Shaping a minibinder against the thioesterase YigI

An arginine on a beta strand is the most distinctive residue of this site on YigI, a bacterial medium/long-chain acyl-CoA thioesterase. It offers a charged tip for salt bridges and a long stem for packing. Just beyond it lies a loop carrying a lysine and another arginine, and the nearby strands display valine, isoleucine and threonine side chains.

The target sequence is: MTPRDLGAAREKLIALFNSAPIIQSFGMKLSYDEAGRALVRLPFNPNFDHAFHQIHGGVMATMLDTAGWFTAAPHFDNWIATVEFQTRLLEPVEKVDLVAAGRIVRLGKRIAVCEMEVRTAAEKLIALGAGTFTATSVPAKW

The starting design, a 65-residue minibinder, is: SKKFKKMSQLQLVGVAMQILALMRDSPDYDKNIDDVDEYYDEGDNEAMIKLIERLAKEAGIDVPN

Predicted complex (target, then binder):
């Protein structure tokens, strides 16, 4: 079976990423590594701190979901939706750039199971996630 | 469960995958994910519900009626 053109899909997904309002609001940047894992970089922004001036846990959750979603999306002909994902916050962090990465654990016809992690720019692991992403009935734009 | 019969396909997938997340070291983990995928693709909600009920029993989770 001929694999789909994942490189072309990833280029379109980077363009789609840059157009999404939440991505622009966070200032996140998407790339893919050689294994096809989505890498989501977030520069430090003090507006994302909680009241005690550490990076809000919801930021890590958003980065985990985004990294998993964009890792899975190239493999489907339809838009995908996050059905569920787990977030484990391992370390409080402050005043640091973050990178999330996703990887596919299982790829089916309609679902992908991904694992995701957030590290600081110095590569310290600060959050883990796992999630399920499913193809919808809406055709993909990638 | 009668409660599961009222759920959408996506809600049922979510329930199945949340239970499976508790069972990542199970020898049947990959097979069970494949079954979720197949039942979702086929629209077979009855098979999905039966799978959920079996997984819940294996995980020690009570399923409400």
């Amino acid at each position: 079976m001929t694999p789909r053109d994942l490189g072309a899909a990833r280029e379109k997904l980077i363009a789609l990423f840059n157009s999404a309002p939440i991505i622009q609001s966070f200032g996140m940047k998407l790339s893919y590594d050689e294994a096809g894992r989505a890498l989501v970089r977030l520069p430090f922004n003090p507006n994302f701190d909680h009241a005690f001036h550490q990076i809000h846990g919801g930021v890590m959750a958003t980065m985990l979901d985004t990294a998993g979603w964009f890792t899975a999306a190239p493999h489907f002909d339809n838009w995908i939706a996050t059905v569920e994902f787990q977030t484990r916050l391992l370390e409080p962090v402050e005043k640091v750039d973050l990178v999330a990465a996703g990887r596919i654990v299982r790829l089916g016809k309609r679902i992908a199971v991904c694992e995701m992690e957030v590290r600081t720019a110095a590569e310290k692991l600060i959050a883990l996630g796992a999630g399920t992403f499913t193809a919808t009935s809406v055709p993909a734009k990638w | 469960s009668k409660k599961f019969k009222k759920m959408s396909q996506l809600q049922l997938v979510g329930v199945a995958m949340q239970i499976l997340a508790l069972m990542r070291d199970s020898p049947d983990y990959d097979k069970n994910i494949d079954d979720v995928d197949e039942y979702y693709d086929e629209g077979d909600n009855e098979a999905m519900i039966k799978l959920i009920e079996r997984l819940a029993k294996e995980a020690g989770i009570d399923v409400p009626n």

All the structures and binding effects described here come from computation, and none has been measured. Mutations are always in the binder, and every residue numbered above 65 belongs to the target. Each mutant is made from, and compared with, the best design so far, which we call the baseline.

At the start, binder helix 2 lies against the strands bearing target V83, E84, T132 and T134. Helix 3 runs past that distinctive arginine, R106, and along the loop containing G108, K109 and R110.

We begin with L10->A and D37->S, a pair predicted to weaken binding. In the baseline, L10 rests against target T134, while D37 hydrogen bonds to the backbone of K109, R110 and I111. The mutant cannot be placed reliably on the target. Both new side chains are shorter and may fail to reach their partners, but we cannot divide the loss between them.

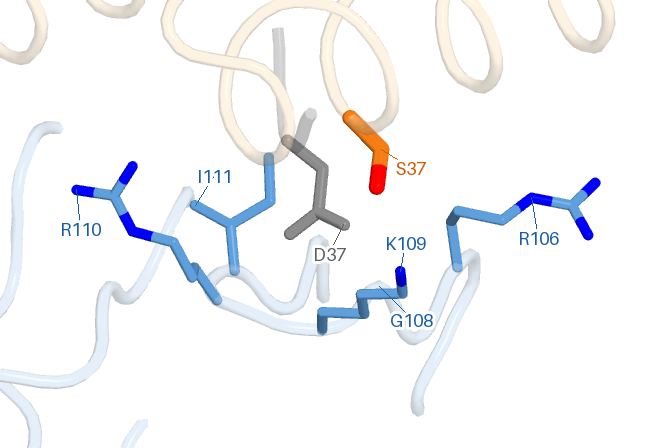
Close-up of D37->S, with the old side chain in gray, the new one in orange, and target R106 and G108 through I111 in blue. Only one of the repeated predictions is pictured each time, with dashes for its possible hydrogen bonds; the text counts only contacts that most of the models share.

V36->A, in helix 3, is predicted to be neutral. Valine only grazes target I111, and so does alanine, while contacts elsewhere are both gained and lost. This position appears peripheral, and the baseline keeps its valine.

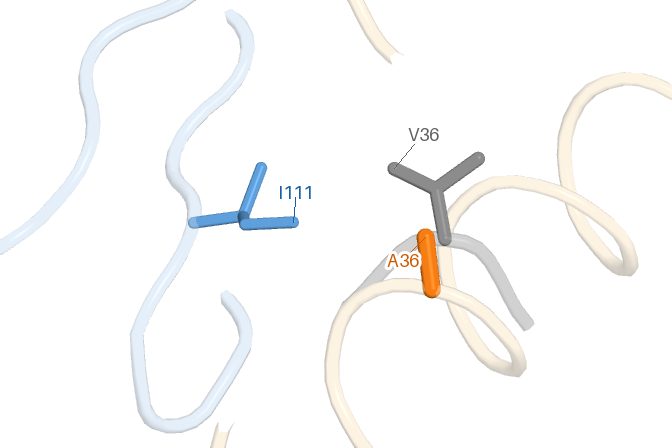
V36->A beside target I111.

Combining Y40->W with D41->K is computed to be highly unfavorable. Y40 ordinarily lies against target R110, I111 and T134 and hydrogen bonds to the backbone of A135, while D41 forms salt bridges with K109 and R110. No dependable complex emerges for the mutant. Lysine would face like charges and tryptophan may be too bulky, so either could be responsible.

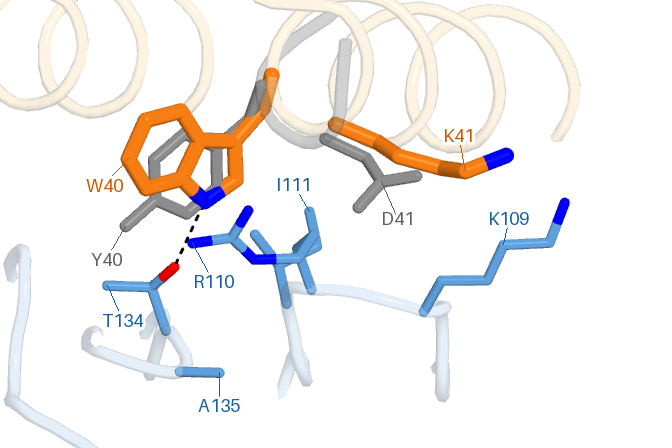
Y40->W and D41->K near target K109, R110, I111, T134 and A135.

L10->M together with Y29->W is predicted to strengthen binding. In helix 2, position 10 exchanges its contact with target T134 for one with V83. In helix 3, Y29 has no stable partner, whereas tryptophan reaches V105 and V113. Added nonpolar packing plausibly outweighs a lost hydrogen bond from binder R24 to Q86, though neither mutation is tested alone. Both enter the baseline.

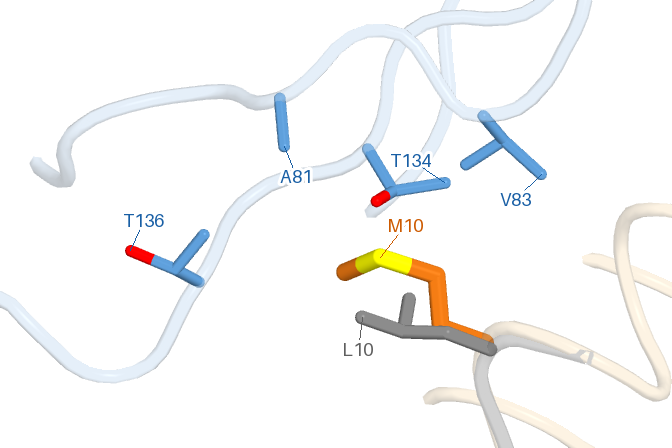
L10->M among target A81, V83, T134 and T136.

The mutant carrying M10->Y and R24->Y is predicted to be strongly deleterious. It replaces the flexible methionine against target V83 with a rigid ring, and removes a loop arginine that now forms a salt bridge with E115. Its placement on the target is uncertain, so crowding and the missing charge remain only possible causes. Neither mutation is kept.

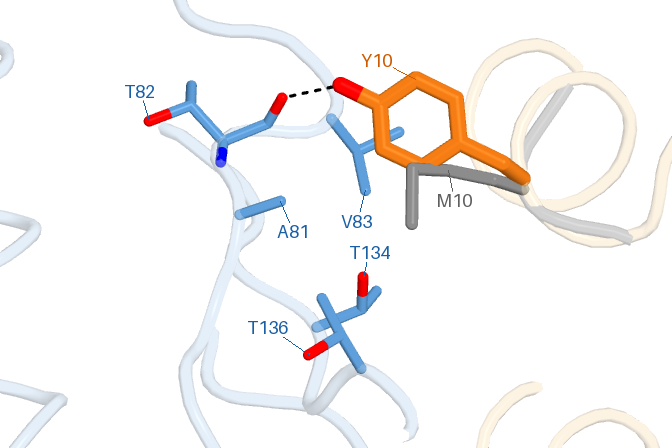
M10->Y with target A81, T82, V83, T134 and T136.

For D41->E, binding is predicted to be essentially unchanged. The longer glutamate loses touch with target K109 but preserves the salt bridge to R110, and binder M17 gains contact with V113. The position seems to tolerate either acid, and D41 stays.

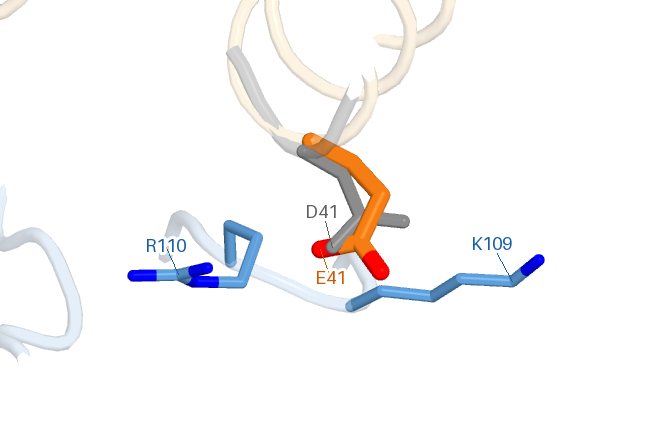
D41->E facing target K109 and R110.

I33->F is computed to be favorable. Isoleucine at this helix 3 position touches target R106 and V113, and phenylalanine keeps both while extending to L107, G108 and I111. The broad ring probably covers the junction of strand and loop more fully, helped by the absence of a side chain on G108. Although some other contacts go, including the salt bridge from binder R24 to E115, F33 joins the baseline.

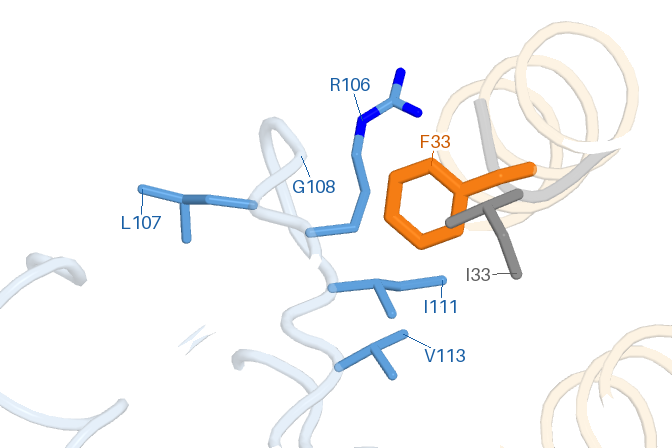
I33->F against target R106, L107, G108, I111 and V113.

With F33->Y and D41->E together, binding is predicted to weaken sharply. Tyrosine gains hydrogen bonds to the backbone of target G108 and I111 but loses L107, and E41 retains a salt bridge only to K109. Since D41->E is neutral on an earlier baseline, suspicion falls on the tyrosine, whose hydroxyl may be costly to remove from water. That is an inference, but added hydrogen bonds clearly do not guarantee a better design. The baseline stands.

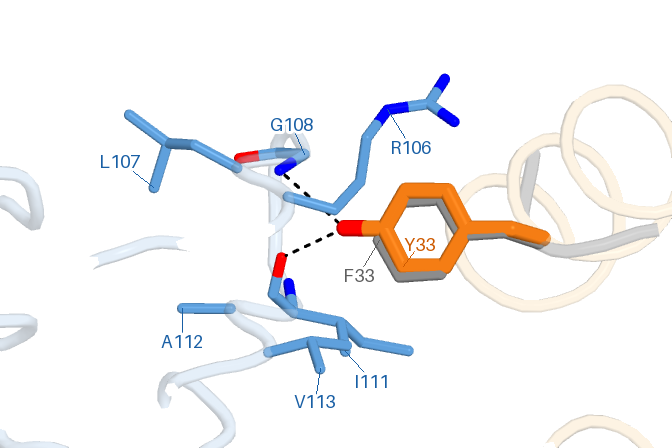
F33->Y amid target R106, L107, G108, I111, A112 and V113.

Y40->R paired with D41->F is predicted to be very deleterious. Arginine still hydrogen bonds to the backbone of target A135 and adds a bond to T134, but brings a positive charge beside R110. Phenylalanine touches R110 and cannot form the salt bridges of D41. A poorer charge match is the likely cause, despite a new salt bridge from binder E38 to K109, and the pair is dropped.

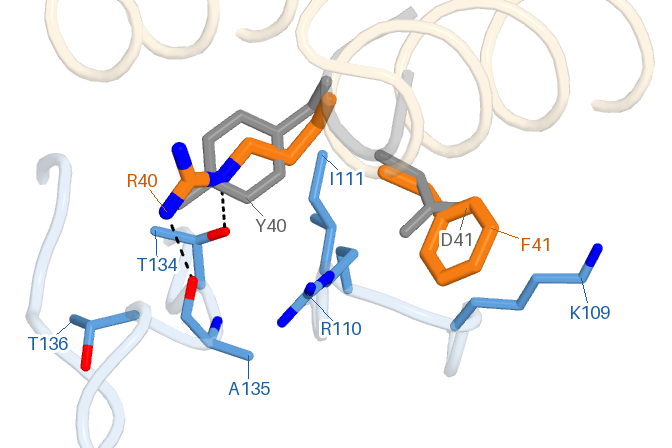
Y40->R and D41->F alongside target K109, R110, I111, T134 and A135.

In helix 2, V13->N with Q18->S is predicted to be beneficial. Position 13 leaves target I111 to lie against T134 and hydrogen bond with it, while the short serine only brushes E84, where glutamine had packed. Binder M10 also gains contact with T134. Matching an amide to a threonine is an appealing explanation, but the serine may contribute too. Both mutations are carried forward.

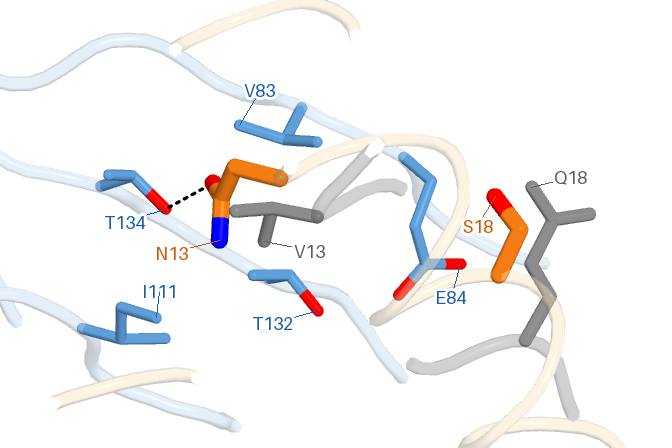
V13->N and Q18->S opposite target V83, E84, I111, T132 and T134.

A strongly unfavorable effect is computed for D34->P. The aspartate forms a salt bridge with target R106, and the proline mutant has no well-defined position on the target. Proline removes the charge and also lacks the backbone NH that a helix needs, so it may damage helix 3 as well. D34 is retained.

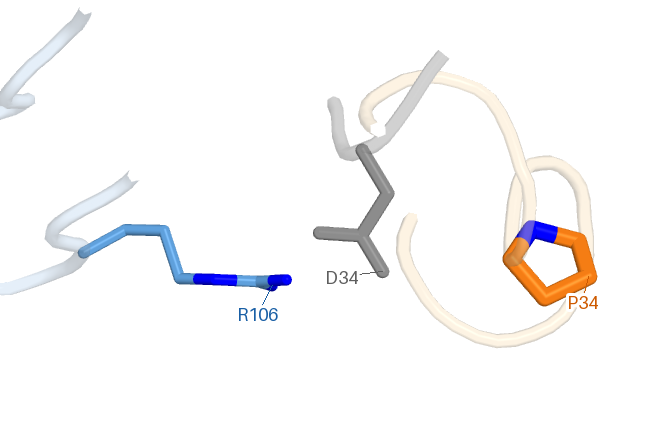
D34->P near target R106, with the mutant laid onto the pose of the baseline.

F33->L combined with D41->S is predicted to weaken binding greatly. Leucine offers less surface than the ring spanning target R106, L107, G108, I111 and V113, and serine has no charge for K109 and R110. The modelled complex is too uncertain to show which loss matters more, and the baseline is unchanged.

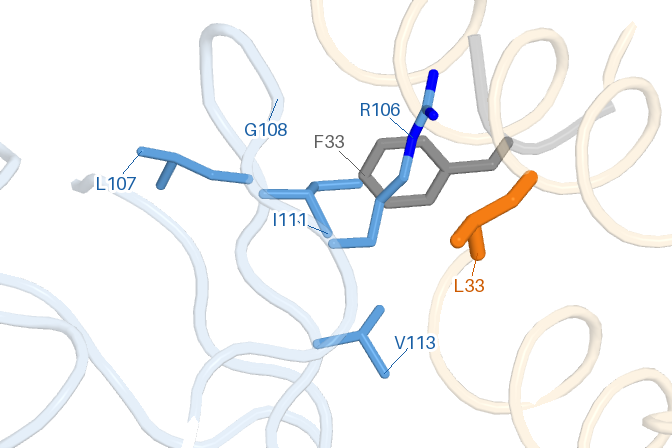
F33->L next to target R106, L107, G108, I111 and V113.

On its own, Y40->E is computed to be highly unfavorable. Glutamate touches target R110 and I111, but gives up T134 and the hydrogen bond to A135 without forming a salt bridge. Binder M10 and N13 also lose their packing against T134. A nearby arginine is apparently not reason enough to install an acid, and Y40 remains.

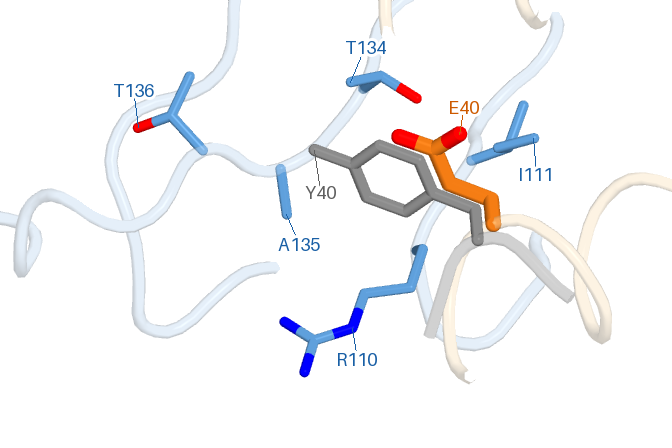
Y40->E with target R110, I111, T134, A135 and T136.

F33->P is predicted to be severely deleterious and is set aside. The ring that covers the target surface between R106 and V113 is gone, and no trustworthy arrangement of the two proteins is found. Lost packing and a distorted helix 3 are both plausible causes.

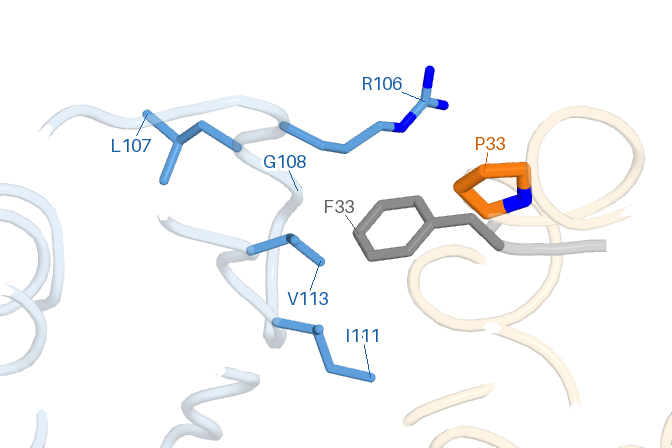
F33->P across from target R106, L107, G108, I111 and V113.

When W29->E accompanies D41->Y, predicted binding becomes much weaker. In the baseline, W29 lies against target R106 and V113, and D41 pairs with K109 and R110. The mutant cannot be positioned with confidence, but it would put a charge beside a valine and take one away from the basic loop. Either change could hurt, and neither is adopted.

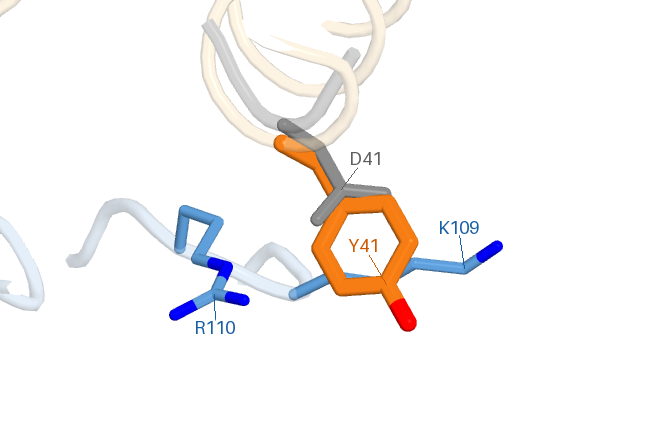
D41->Y beside target K109 and R110.

A21->E with Y40->P is computed to be very unfavorable. Position 21 in helix 2 only skims target Q86, before and after. Proline at 40 loses T134 and A135 and scarcely reaches R110. The binder shifts on the target, and its N13 loses the hydrogen bond to T134. Proline is the likelier cause, though this pair does not isolate it, and both mutations are discarded.

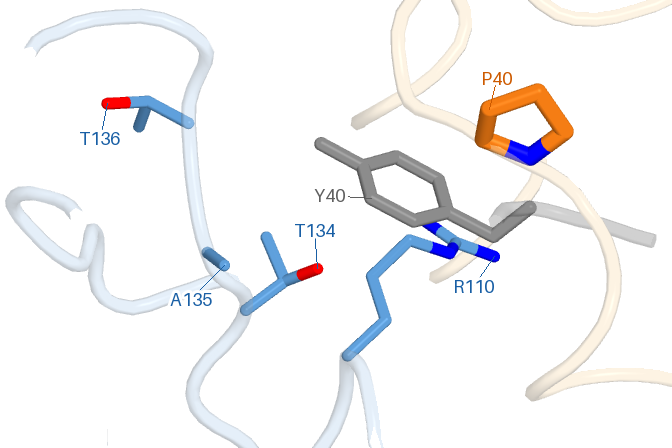
Y40->P near target R110, T134, A135 and T136.

Y40->F is predicted to weaken binding drastically. Only the hydroxyl is removed, yet the mutant no longer settles into a reliable complex. This suggests that the hydroxyl supplies the hydrogen bond to the backbone of target A135, and that a ring against R110 and T134 is insufficient without it. The baseline keeps tyrosine.

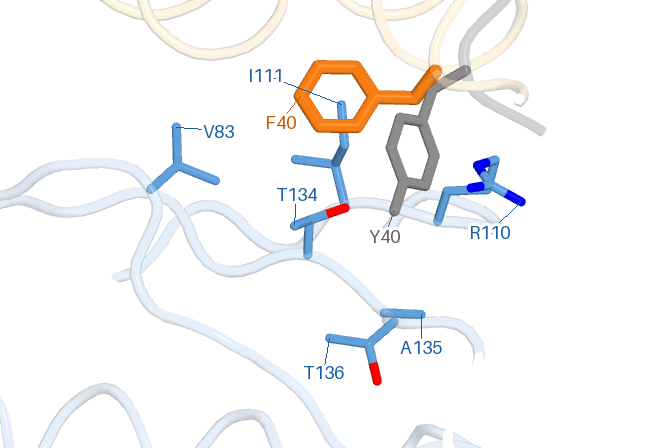
Y40->F among target V83, R110, I111, T134, A135 and T136.

A strongly deleterious effect is predicted for N13->K. Lysine preserves both the packing and the hydrogen bond with target T134, so its own contacts do not explain the result. Binder M10 and Y40 both lose touch with T134, however, hinting that the longer side chain displaces its neighbors. N13 stays.

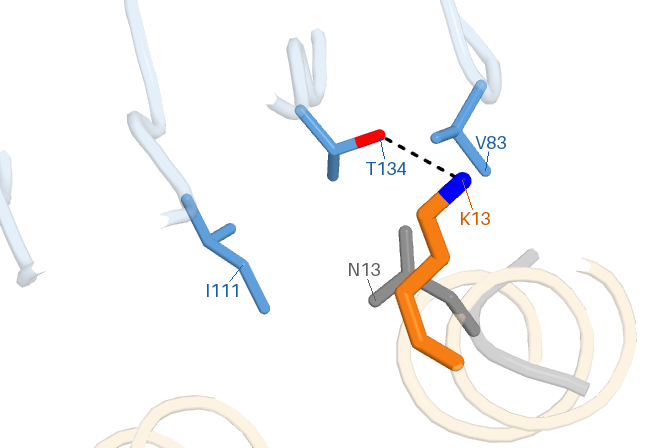
N13->K facing target V83, I111 and T134.

D41->Q is computed to be unfavorable and is not kept. Glutamine still lies against target K109 and R110, but the salt bridges disappear. Compare glutamate, which has nearly the same shape and leaves predicted binding unchanged on an earlier baseline. Charge seems to matter more here than length.

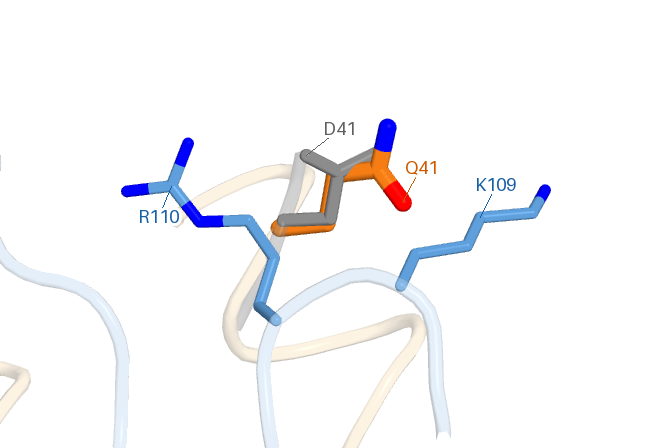
D41->Q alongside target K109 and R110.

The best design overall is therefore the baseline carrying L10->M, V13->N, Q18->S, Y29->W and I33->F. It is predicted to bind far better than the starting design, and its interface is modelled with confidence.

Its sequence is: SKKFKKMSQMQLNGVAMSILALMRDSPDWDKNFDDVDEYYDEGDNEAMIKLIERLAKEAGIDVPN

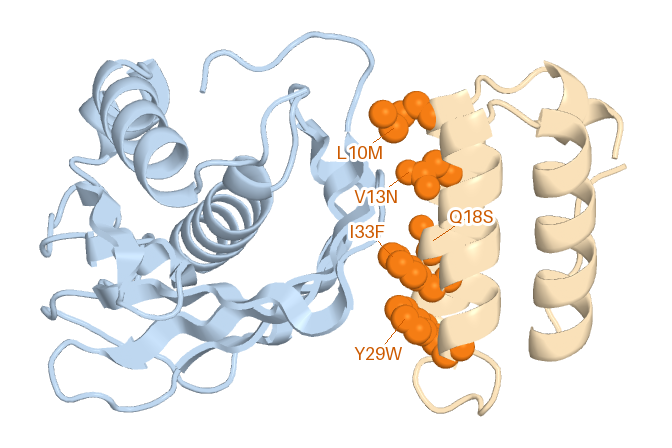
The whole final complex, with the target in pale blue, the binder in pale orange, and side chains that differ from the start as orange spheres.

What, then, does YigI want from a binder? Along helix 3, the predictions favor acids facing the basic ridge of the target: D30 and D34 at R106, D37 at the backbone of K109 through I111, and aspartate or perhaps glutamate at 41 beside K109 and R110. Among these acids they favor particular rings, with phenylalanine at 33 covering the junction of strand and loop, and tyrosine at 40 reaching the backbone of A135. Tryptophan at 29 lies against R106 and V113, while on helix 2, M10 and N13 gather around target T134 and M17 covers T132. Support for M10, N13, S18 and W29 is less direct, since each arrives as part of a pair.

The predictions argue against proline in helix 3, losing the negative charge at 41, lysine at 13, and every tested replacement of Y40, even phenylalanine. Tyrosine and leucine at 33 also look doubtful, though each is seen only alongside another mutation. Overall, they favor an intact acidic helix whose aromatic side chains match the target surface in both shape and polarity.